# Shaping a minibinder against a GIY-YIG domain protein

A loop phenylalanine offers its aromatic ring at the surface of our target, a GIY-YIG domain-containing protein from Archangiaceae. The site also includes a proline, a tryptophan and several charged side chains. The binder is a helical miniprotein of 65 residues.

Target sequence: MIDYNPVRVPWQEAMDSLKPALDGYRSHWDRVYIGVTTSPEARWAQHAGNGWNKMRVLYEAFNPSIAKELEQDLIDYARRCNFRVAIENINPGGEGIQSHSRTHCLYVLVGNKQQA

Starting binder sequence: SLSLEEAKILYILAYEIVRGWEMKGGKDEKLKKESIRILISFAKAVKEPKYRQNIIQAITFLANN

Co-folded model of the target and the binder:
Amino acid sequence: MIDYNPVRVPWQEAMDSLKPALDGYRSHWDRVYIGVTTSPEARWAQHAGNGWNKMRVLYEAFNPSIAKELEQDLIDYARRCNFRVAIENINPGGEGIQSHSRTHCLYVLVGNKQQA
Amino acid sequence: SLSLEEAKILYILAYEIVRGWEMKGGKDEKLKKESIRILISFAKAVKEPKYRQNIIQAITFLANN
């Protein structure tokens, strides 16, 4: 399930909203991953079978460098914070450069531990 | 000049204009030119630097595609 409700603030102020949102996810969910994609629907289709419950699109940038900078800043923030749940990021979502969608969406995947 | 709240509304509309062009395939040149014209008028009206700069990025995105 994709929740597309991105924060609509200037990119210079985005972290003020992204940090508390991430903190909430890390407090409430068992699994958290941060990514960037030019197609949330295609990316969700890749992830949905891997135990993720929801994708949440948090921000949309017209400039791919901005999206990557926000992603890295949010990952760095998460690594500085001592939360119960470590983010599962090794790399960003592995975006292809040649995409039909040119805006870049910063998203979070959230999930629970495997159900019985 | 526009209030801060009005500038925020125009900034939000800029996102919706770009999304509308993308959702229609991102190849409609007539819609792209119209969208750029509208966004330029937004950028001229918005004095808040952060909002205006983001609107200009939307224009640049469309112009480069």
């Amino acid at each position: 399930m994709i929740d597309y409700n991105p924060v609509r603030v200037p990119w210079q102020e985005a972290m003020d909203s992204l940090k508390p949102a991430l903190d909430g996810y890390r407090s409430h969910w068992d699994r958290v991953y941060i990514g960037v994609t030019t197609s949330p629907e295609a990316r969700w289709a890749q992830h949905a079978g891997n135990g993720w419950n929801k994708m949440r699109v948090l921000y949309e940038a017209f400039n791919p460098s901005i999206a990557k900078e926000l992603e890295q800043d949010l990952i760095d923030y998460a690594r500085r914070c001592n939360f119960r749940v470590a983010i599962e990021n090794i790399n960003p979502g592995g975006e292809g450069i040649q995409s039909h969608s040119r805006t870049h969406c910063l998203y979070v995947l959230v999930g629970n531990k495997q159900q019985a | 000049s526009l209030s801060l709240e009005e500038a925020k509304i125009l900034y939000i509309l800029a996102y919706e204009i770009v999304r509308g062009w993308e959702m229609k395939g991102g190849k409609d040149e007539k819609l792209k030119k119209e969208s750029i014209r509208i966004l330029i008028s937004f950028a001229k009206a918005v004095k808040e630097p952060k909002y205006r700069q983001n609107i200009i990025q939307a224009i640049t995105f469309l112009a480069n595609n």

All structures and binding effects here are computed, not measured. Each mutant is compared with the parent sequence, meaning the best design so far. Target residues are labelled as such, and all others belong to the binder.

## 1. V18W, R19F, F61Q

V18 and R19 lie on helix 1 and F61 on helix 3. The starting design has no reliable docking position, so their contacts are unknown. The mutant ranks lower and is set aside. It cannot be placed either, which leaves the loss unexplained.

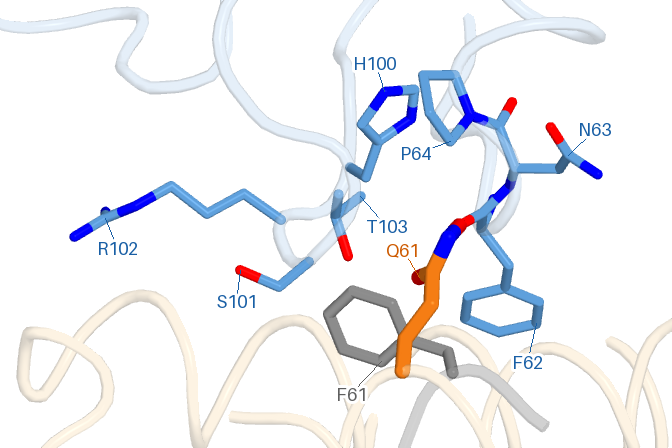
F61Q, with the old side chain in gray, the new one in orange and target residues, including F62, N63 and R102, in blue. Throughout, dashed lines are the polar contacts of just the one model drawn; some don't hold up in repeat predictions, and the text doesn't count them.

## 2. R19K, K50F, Y51V, A58M

One mutation falls on helix 1 and three on helix 3, again at positions with no known partners. Predicted affinity rises sharply, and this becomes the parent sequence.

A defined complex now appears. K19 forms a salt bridge with target E60, and M58 rests on target F62. F50 lies against target P10, Q12 and E13, while V51 only grazes that proline. Charge pairing and buried nonpolar surface plausibly help, but no single mutation can take the credit.

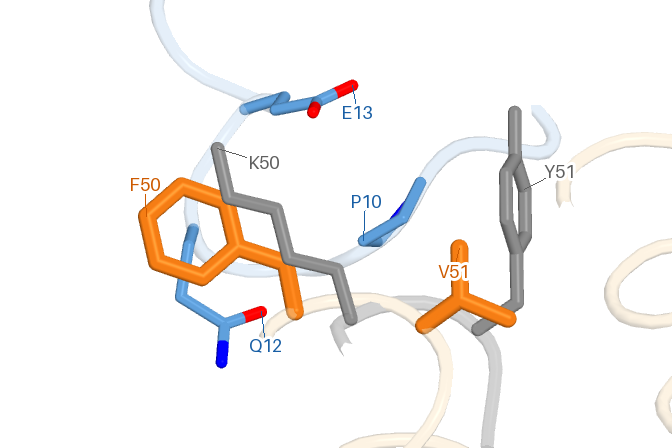
K50F and Y51V beside target P10, Q12 and E13.

## 3. G26F, M58S, N65I

M58 covers target F62, whereas loop residues G26 and N65 have no consistent partner. The result is a large predicted loss, with no dependable binding mode. A polar serine may be a poor neighbor for the aromatic ring, though the hydrophobic loop mutations could also contribute.

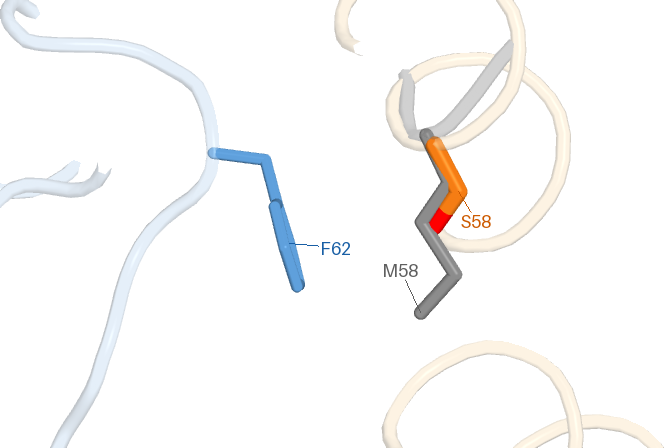
M58S near target F62, overlaid on the parent's pose.

## 4. F50D, V51Y, Q53E

On helix 3, F50 contacts target P10, Q12 and E13, V51 brushes target P10, and Q53 hydrogen-bonds to target Q12. The mutant ranks higher, and all three mutations are carried forward.

D50 hydrogen-bonds to target Q12, E53 to target W11 and Q12, and the restored Y51 sits against target P10. Carboxylates are good hydrogen-bond acceptors, and aromatic rings pair well with proline. These gains apparently outweigh losses elsewhere, including the bond from Q57 to target N63.

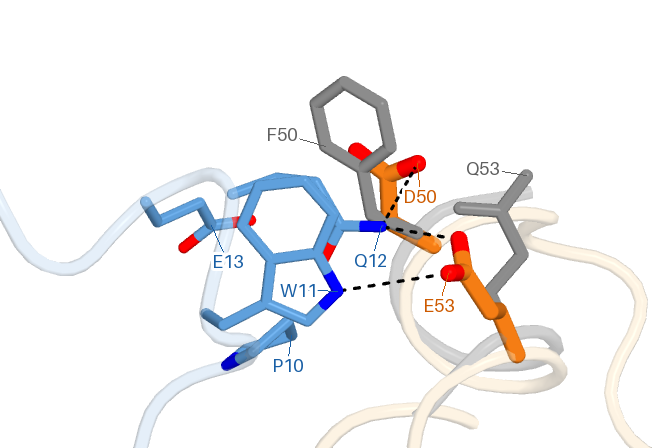
F50D and Q53E with target P10, W11, Q12 and E13.

## 5. I12F, Y15F, V18T

Along helix 1, I12 touches target R8 and V18 touches target F62. Y15 contacts both and hydrogen-bonds to target E60. Predicted affinity falls, so the parent sequence stays.

The new side chains keep those packing partners, but F15 has no hydroxyl to offer target E60, and the salt bridge from E16 to target R8 disappears. These changes, or a polar threonine beside target F62, may account for the loss.

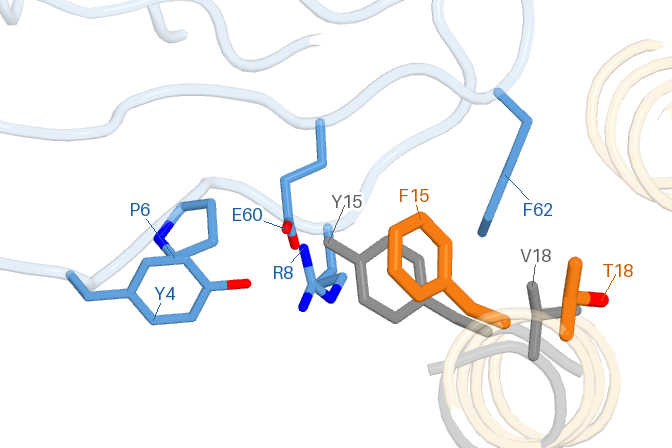
Y15F and V18T among target residues including R8, E60 and F62.

## 6. D50K, N54Y, N65Y

D50 and N54 both hydrogen-bond to target Q12, and N54 also meets target P10 and bonds to the backbone of target W11. In this parent, N65 bonds to the backbone of target H100 and S101. The mutations are predicted to destabilize the complex severely, and its geometry becomes uncertain. Bulky tyrosines probably cannot reproduce the bonds of compact asparagines, and the charge reversal at position 50 may add to the cost.

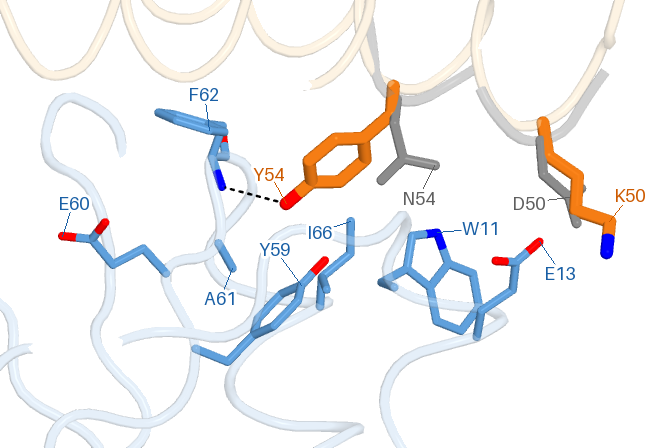
N54Y and D50K with target residues including W11, E13 and F62.

## 7. Y11K, E16G, D50E

Y11 lies against target R8 and V9, bonding to the valine's backbone. E16 pairs with target R8, and D50 with target Q12. This mutant ranks far lower and cannot be docked reliably. Lysine may be repelled by the target arginine, while glycine removes a compensating negative charge and tends to loosen helices.

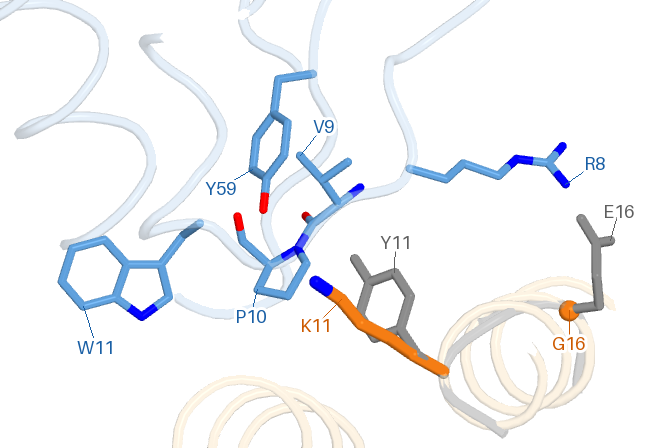
Y11K and E16G on the parent's pose, near target R8, V9 and P10.

## 8. E22D, E53D, N54K

E22 sits near target E60 and bonds to the backbone of target T103. E53 and N54 both hydrogen-bond to target W11 and Q12. Predicted affinity falls steeply, and no clear pose remains. Aspartate keeps glutamate's charge but shortens its reach, and lysine cannot accept hydrogen bonds as asparagine does. Either change could undo the polar network.

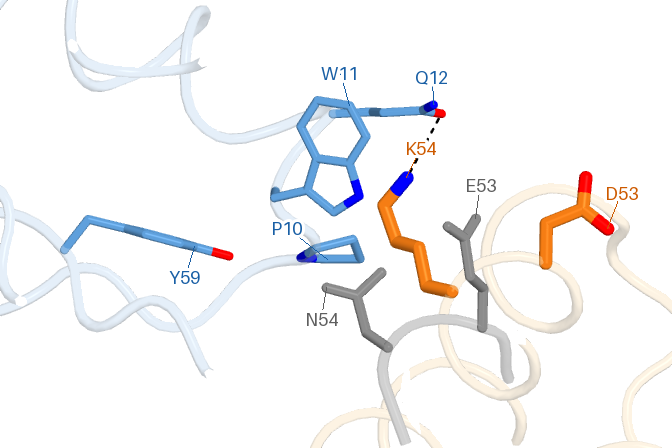
N54K and E53D with target P10, W11, Q12 and Y59.

## 9. I12V, D50F, Q57D, M58A

I12 meets target R8, D50 bonds to target Q12, and M58 leans on target F62. Q57 skims target W11, F62, N63 and I66. A large predicted loss follows.

V12 and A58 keep their partners, D57 contacts target F62, and F50 spreads over target P10, Q12 and E13. However, position 50 no longer hydrogen-bonds, and E53 loses its bond to target W11. Phenylalanine was part of the gain in mutant 2, but there it replaced lysine, and aspartate may suit this spot better than either.

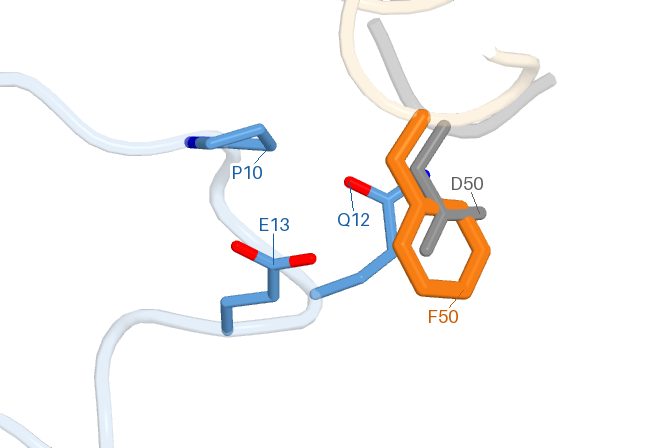
D50F beside target P10, Q12 and E13.

## 10. Y11R, Y15M, D50S

Both tyrosines contact target R8, with Y11 also reaching target V9 and Y15 reaching target E60 and F62. D50 bonds to target Q12. The mutant ranks much lower.

The binder shifts: M15 lands on target H28 and R84, R11 approaches the like charge of target R84, and S50 has no lasting partner. V18 also leaves target F62. This suggests that the replaced side chains together help hold the binder in register.

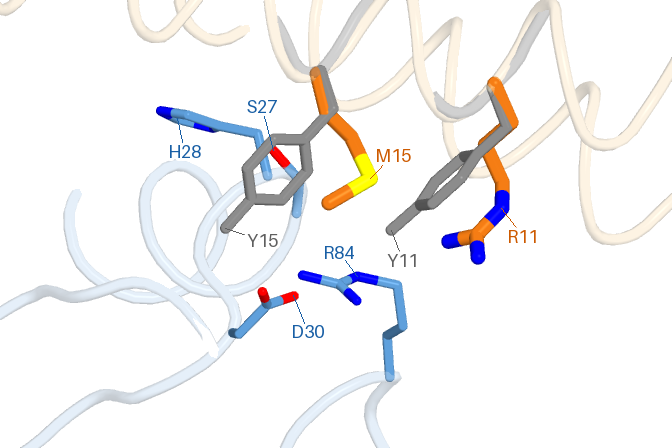
Y15M and Y11R near target H28 and R84, with the parent overlaid on the mutant's pose.

## 11. D50E, N54H

These neighbors on helix 3 share target Q12 as a partner, and N54 also engages target P10 and the backbone of target W11. Predicted affinity drops a long way, and the binder's placement becomes unreliable. Both replacements are polar but larger, so the patch seems to demand a particular geometry as well as polarity.

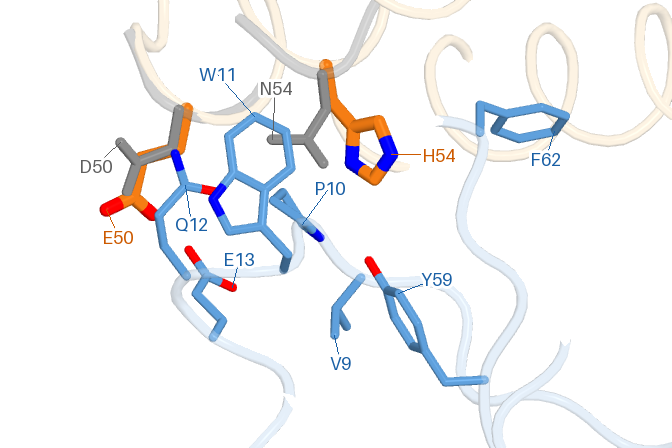
N54H and D50E with target residues including P10, W11 and Q12.

## 12. E22H, Y51L

E22 bonds to the backbone of target T103 despite the nearby negative charge of target E60. Y51 rests on target P10. The pair brings a large predicted loss.

H22 bonds instead to the backbone of target S101, and L51 still touches the proline. Yet D50 loses its bond to target Q12, and E53 its bond to target W11. The tyrosine may help position its polar neighbors, and any relief of charge repulsion at position 22 appears insufficient to compensate.

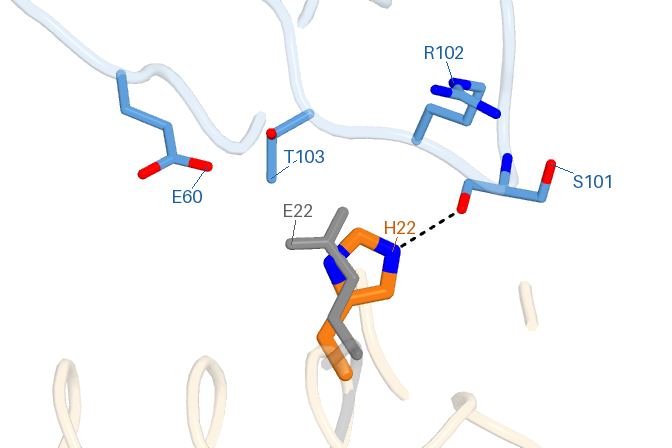
E22H with target E60, S101, R102 and T103.

## 13. Y11K, K19E, E53Y

Y11 contacts target R8 and V9, K19 pairs with target E60, and E53 bonds to target W11 and Q12. Strong destabilization is predicted, with no trustworthy pose. In the parent's arrangement, K11 would face a target arginine and E19 a target glutamate, so repulsion is a likely contributor, alongside removal of the E53 carboxylate.

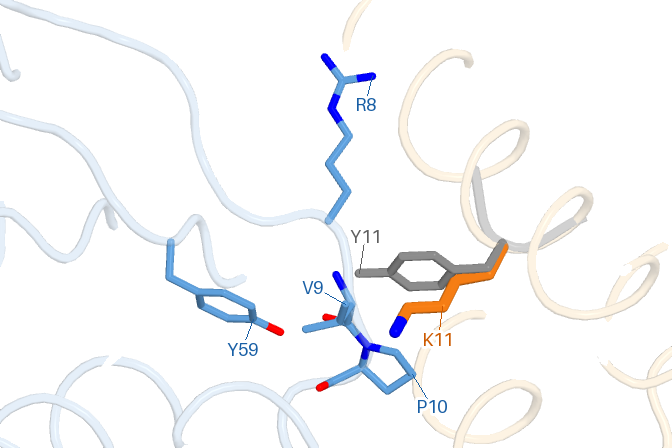
Y11K on the parent's pose, with target R8, V9, P10 and Y59.

## 14. Y11L, M58A

Y11 lies along target R8 and bonds to the backbone of target V9, while M58 contacts target F62. Predicted affinity rises, and both mutations enter the parent sequence.

L11 nestles against target V9 and P10, a reasonable nonpolar match. A58 still touches target F62, and Q57 now settles on that ring too, perhaps because alanine leaves room. Y15 redirects its hydrogen bond to the backbone of target E60, and K19 gains one to target T103, although E16 loses its salt bridge to target R8. Neither mutation is tested alone, so their shares of the gain are unknown.

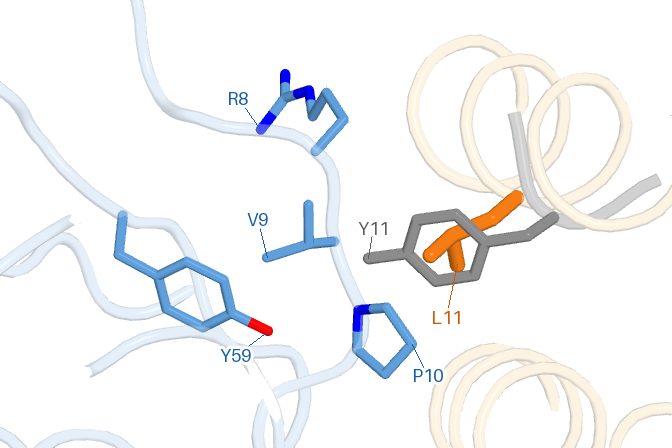
Y11L with target R8, V9, P10 and Y59.

## 15. Y15D, G26A, Y51F, F61Y

Y15 spans target R8, E60 and F62, Y51 covers target P10, and F61 lies along target S101, R102 and T103. G26 has no regular partner. The mutant ranks far lower and has no settled position. Y15D is a plausible cause, since it removes a broad ring and puts an acid near target E60, but the other mutations cannot be excluded.

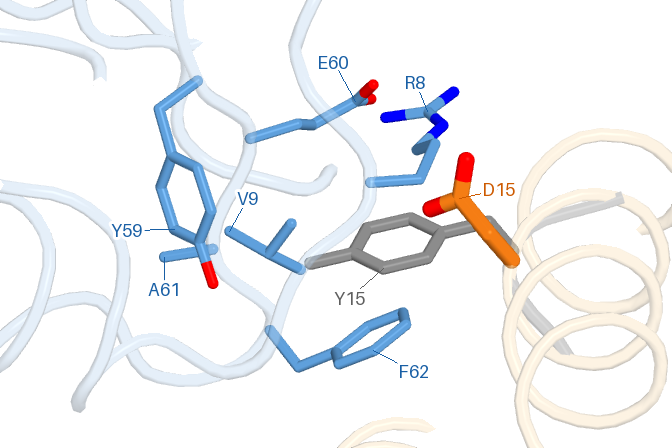
Y15D on the parent's pose, near target R8, E60 and F62.

## 16. I12T, Q57N, A58S

I12 touches target R8, while Q57 and A58 sit against target F62. The predicted loss is large, and the docking is uncertain. As in mutant 3, serine at position 58 accompanies a steep fall. Since both methionine and alanine appear in improved designs, polarity may matter more there than size, though serine is never tested alone.

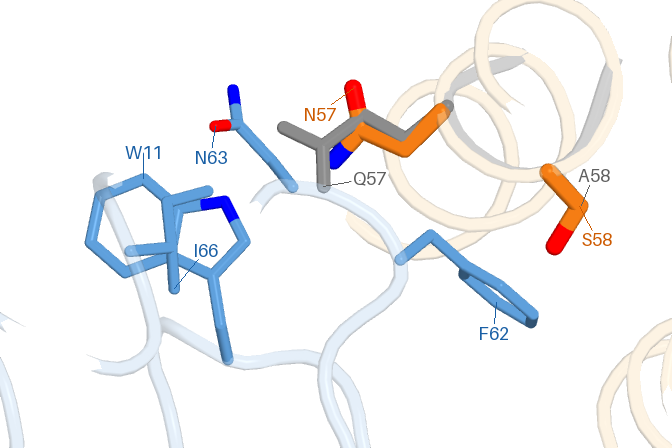
Q57N and A58S on the parent's pose, with target W11, F62, N63 and I66.

## 17. E53Y, Q57W

E53 hydrogen-bonds to target W11 and Q12, and Q57 rests on target F62. With aromatics at both positions, predicted affinity falls sharply.

W57 reaches across target F62, N63 and I66, but Y53 makes only glancing contact with the glutamate's former partners. Broader packing apparently fails to repay the missing hydrogen bonds, or the tryptophan's bulk may itself be costly.

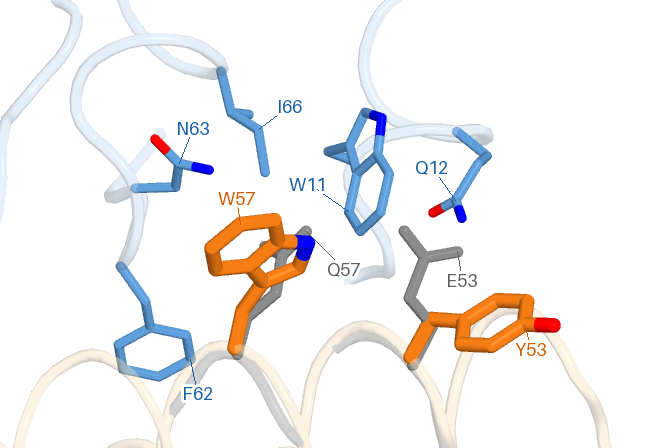
Q57W and E53Y with target W11, Q12, F62, N63 and I66.

## 18. I12E, Y15I, E22D, D50Y

I12 contacts target R8, and Y15 bridges target R8, E60 and F62. E22 engages target R102 and T103, and D50 sits against target P10 and Q12. This combination ranks far below the parent sequence.

E12 still touches target R8, and E16 regains its salt bridge there. But I15 no longer reaches target E60, and the shorter D22 loses steady contact altogether. Y50 covers target P10, Q12 and E13 while E53 loses its bond to target W11, echoing the aromatic replacement in mutant 9. The lost hydrogen bonds probably outweigh the gains.

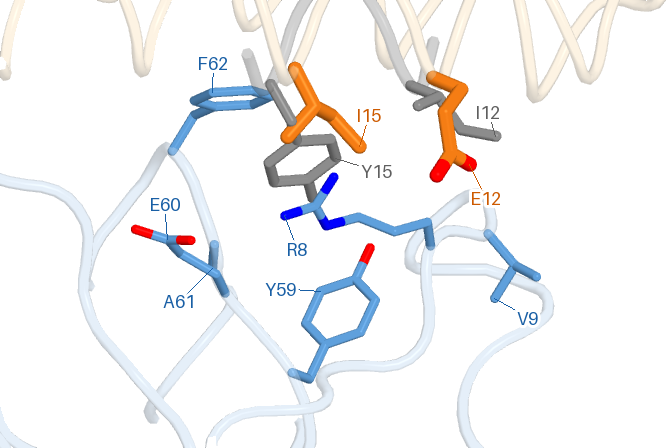
Y15I and I12E among target residues including R8, E60 and F62.

## 19. K19H, N54Y, Q57E, N65D

K19 bonds to target E60 and T103, and N54 to target W11 and Q12. Q57 contacts target F62, and N65 holds the backbone of target H100 and S101. The mutations are predicted to destabilize the complex greatly, leaving no credible pose. Histidine is mostly neutral and would poorly replace lysine in a salt bridge, while tyrosine probably disrupts the bonds at position 54. With so much of the interface altered, the cause cannot be narrowed further.

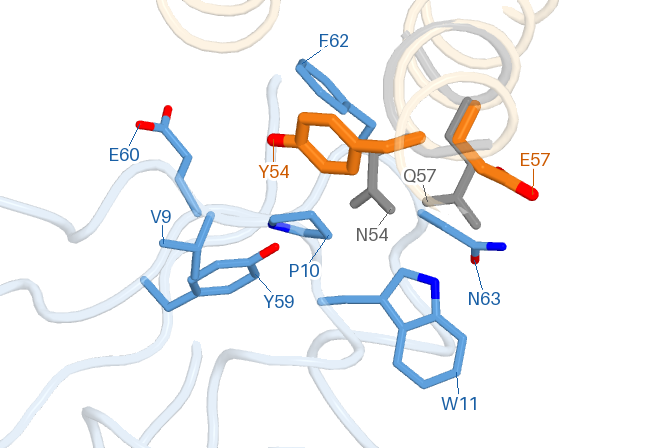
N54Y and Q57E on the parent's pose, near target P10, W11 and F62.

## What this target wants from a binder

The best design is mutant 14, which ranks far above the start and has a confidently modelled interface. Its net mutations are Y11L, R19K, K50D and Q53E, since positions 51 and 58 return to their original residues.

Final binder sequence: SLSLEEAKILLILAYEIVKGWEMKGGKDEKLKKESIRILISFAKAVKEPDYRENIIQAITFLANN

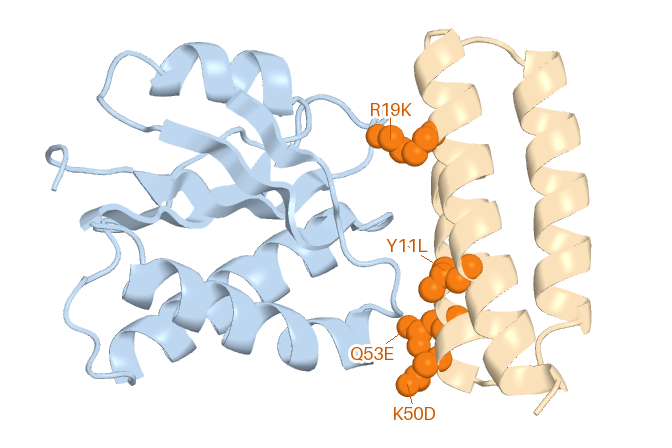
The final complex, with the target in pale blue, the binder in pale orange and side chains that differ from the start as orange spheres.

The predictions favor nonpolar contact around two target rings. Target F62 is surrounded by aromatic Y15, small nonpolar V18 and A58, and neutral Q57. Target P10 takes aliphatic L11 and aromatic Y51. Beyond these, I12 lies on target R8, and F61 on the target loop from S101 to T103.

They also favor polar side chains of particular lengths: glutamate at 53 and asparagine at 54 for target W11 and Q12, with a short aspartate at 50 alongside. Lysine at 19 complements target E60, while E22 and N65 reach the target backbone at T103 and at H100 and S101, respectively.

The predicted losses argue against positive charge at 11, acid at 19, loss of the ring at 15, shorter acids at 22 and 53, larger residues at 54, and serine at 58. Because every mutant combines several mutations, each of these preferences remains an inference from the overall pattern.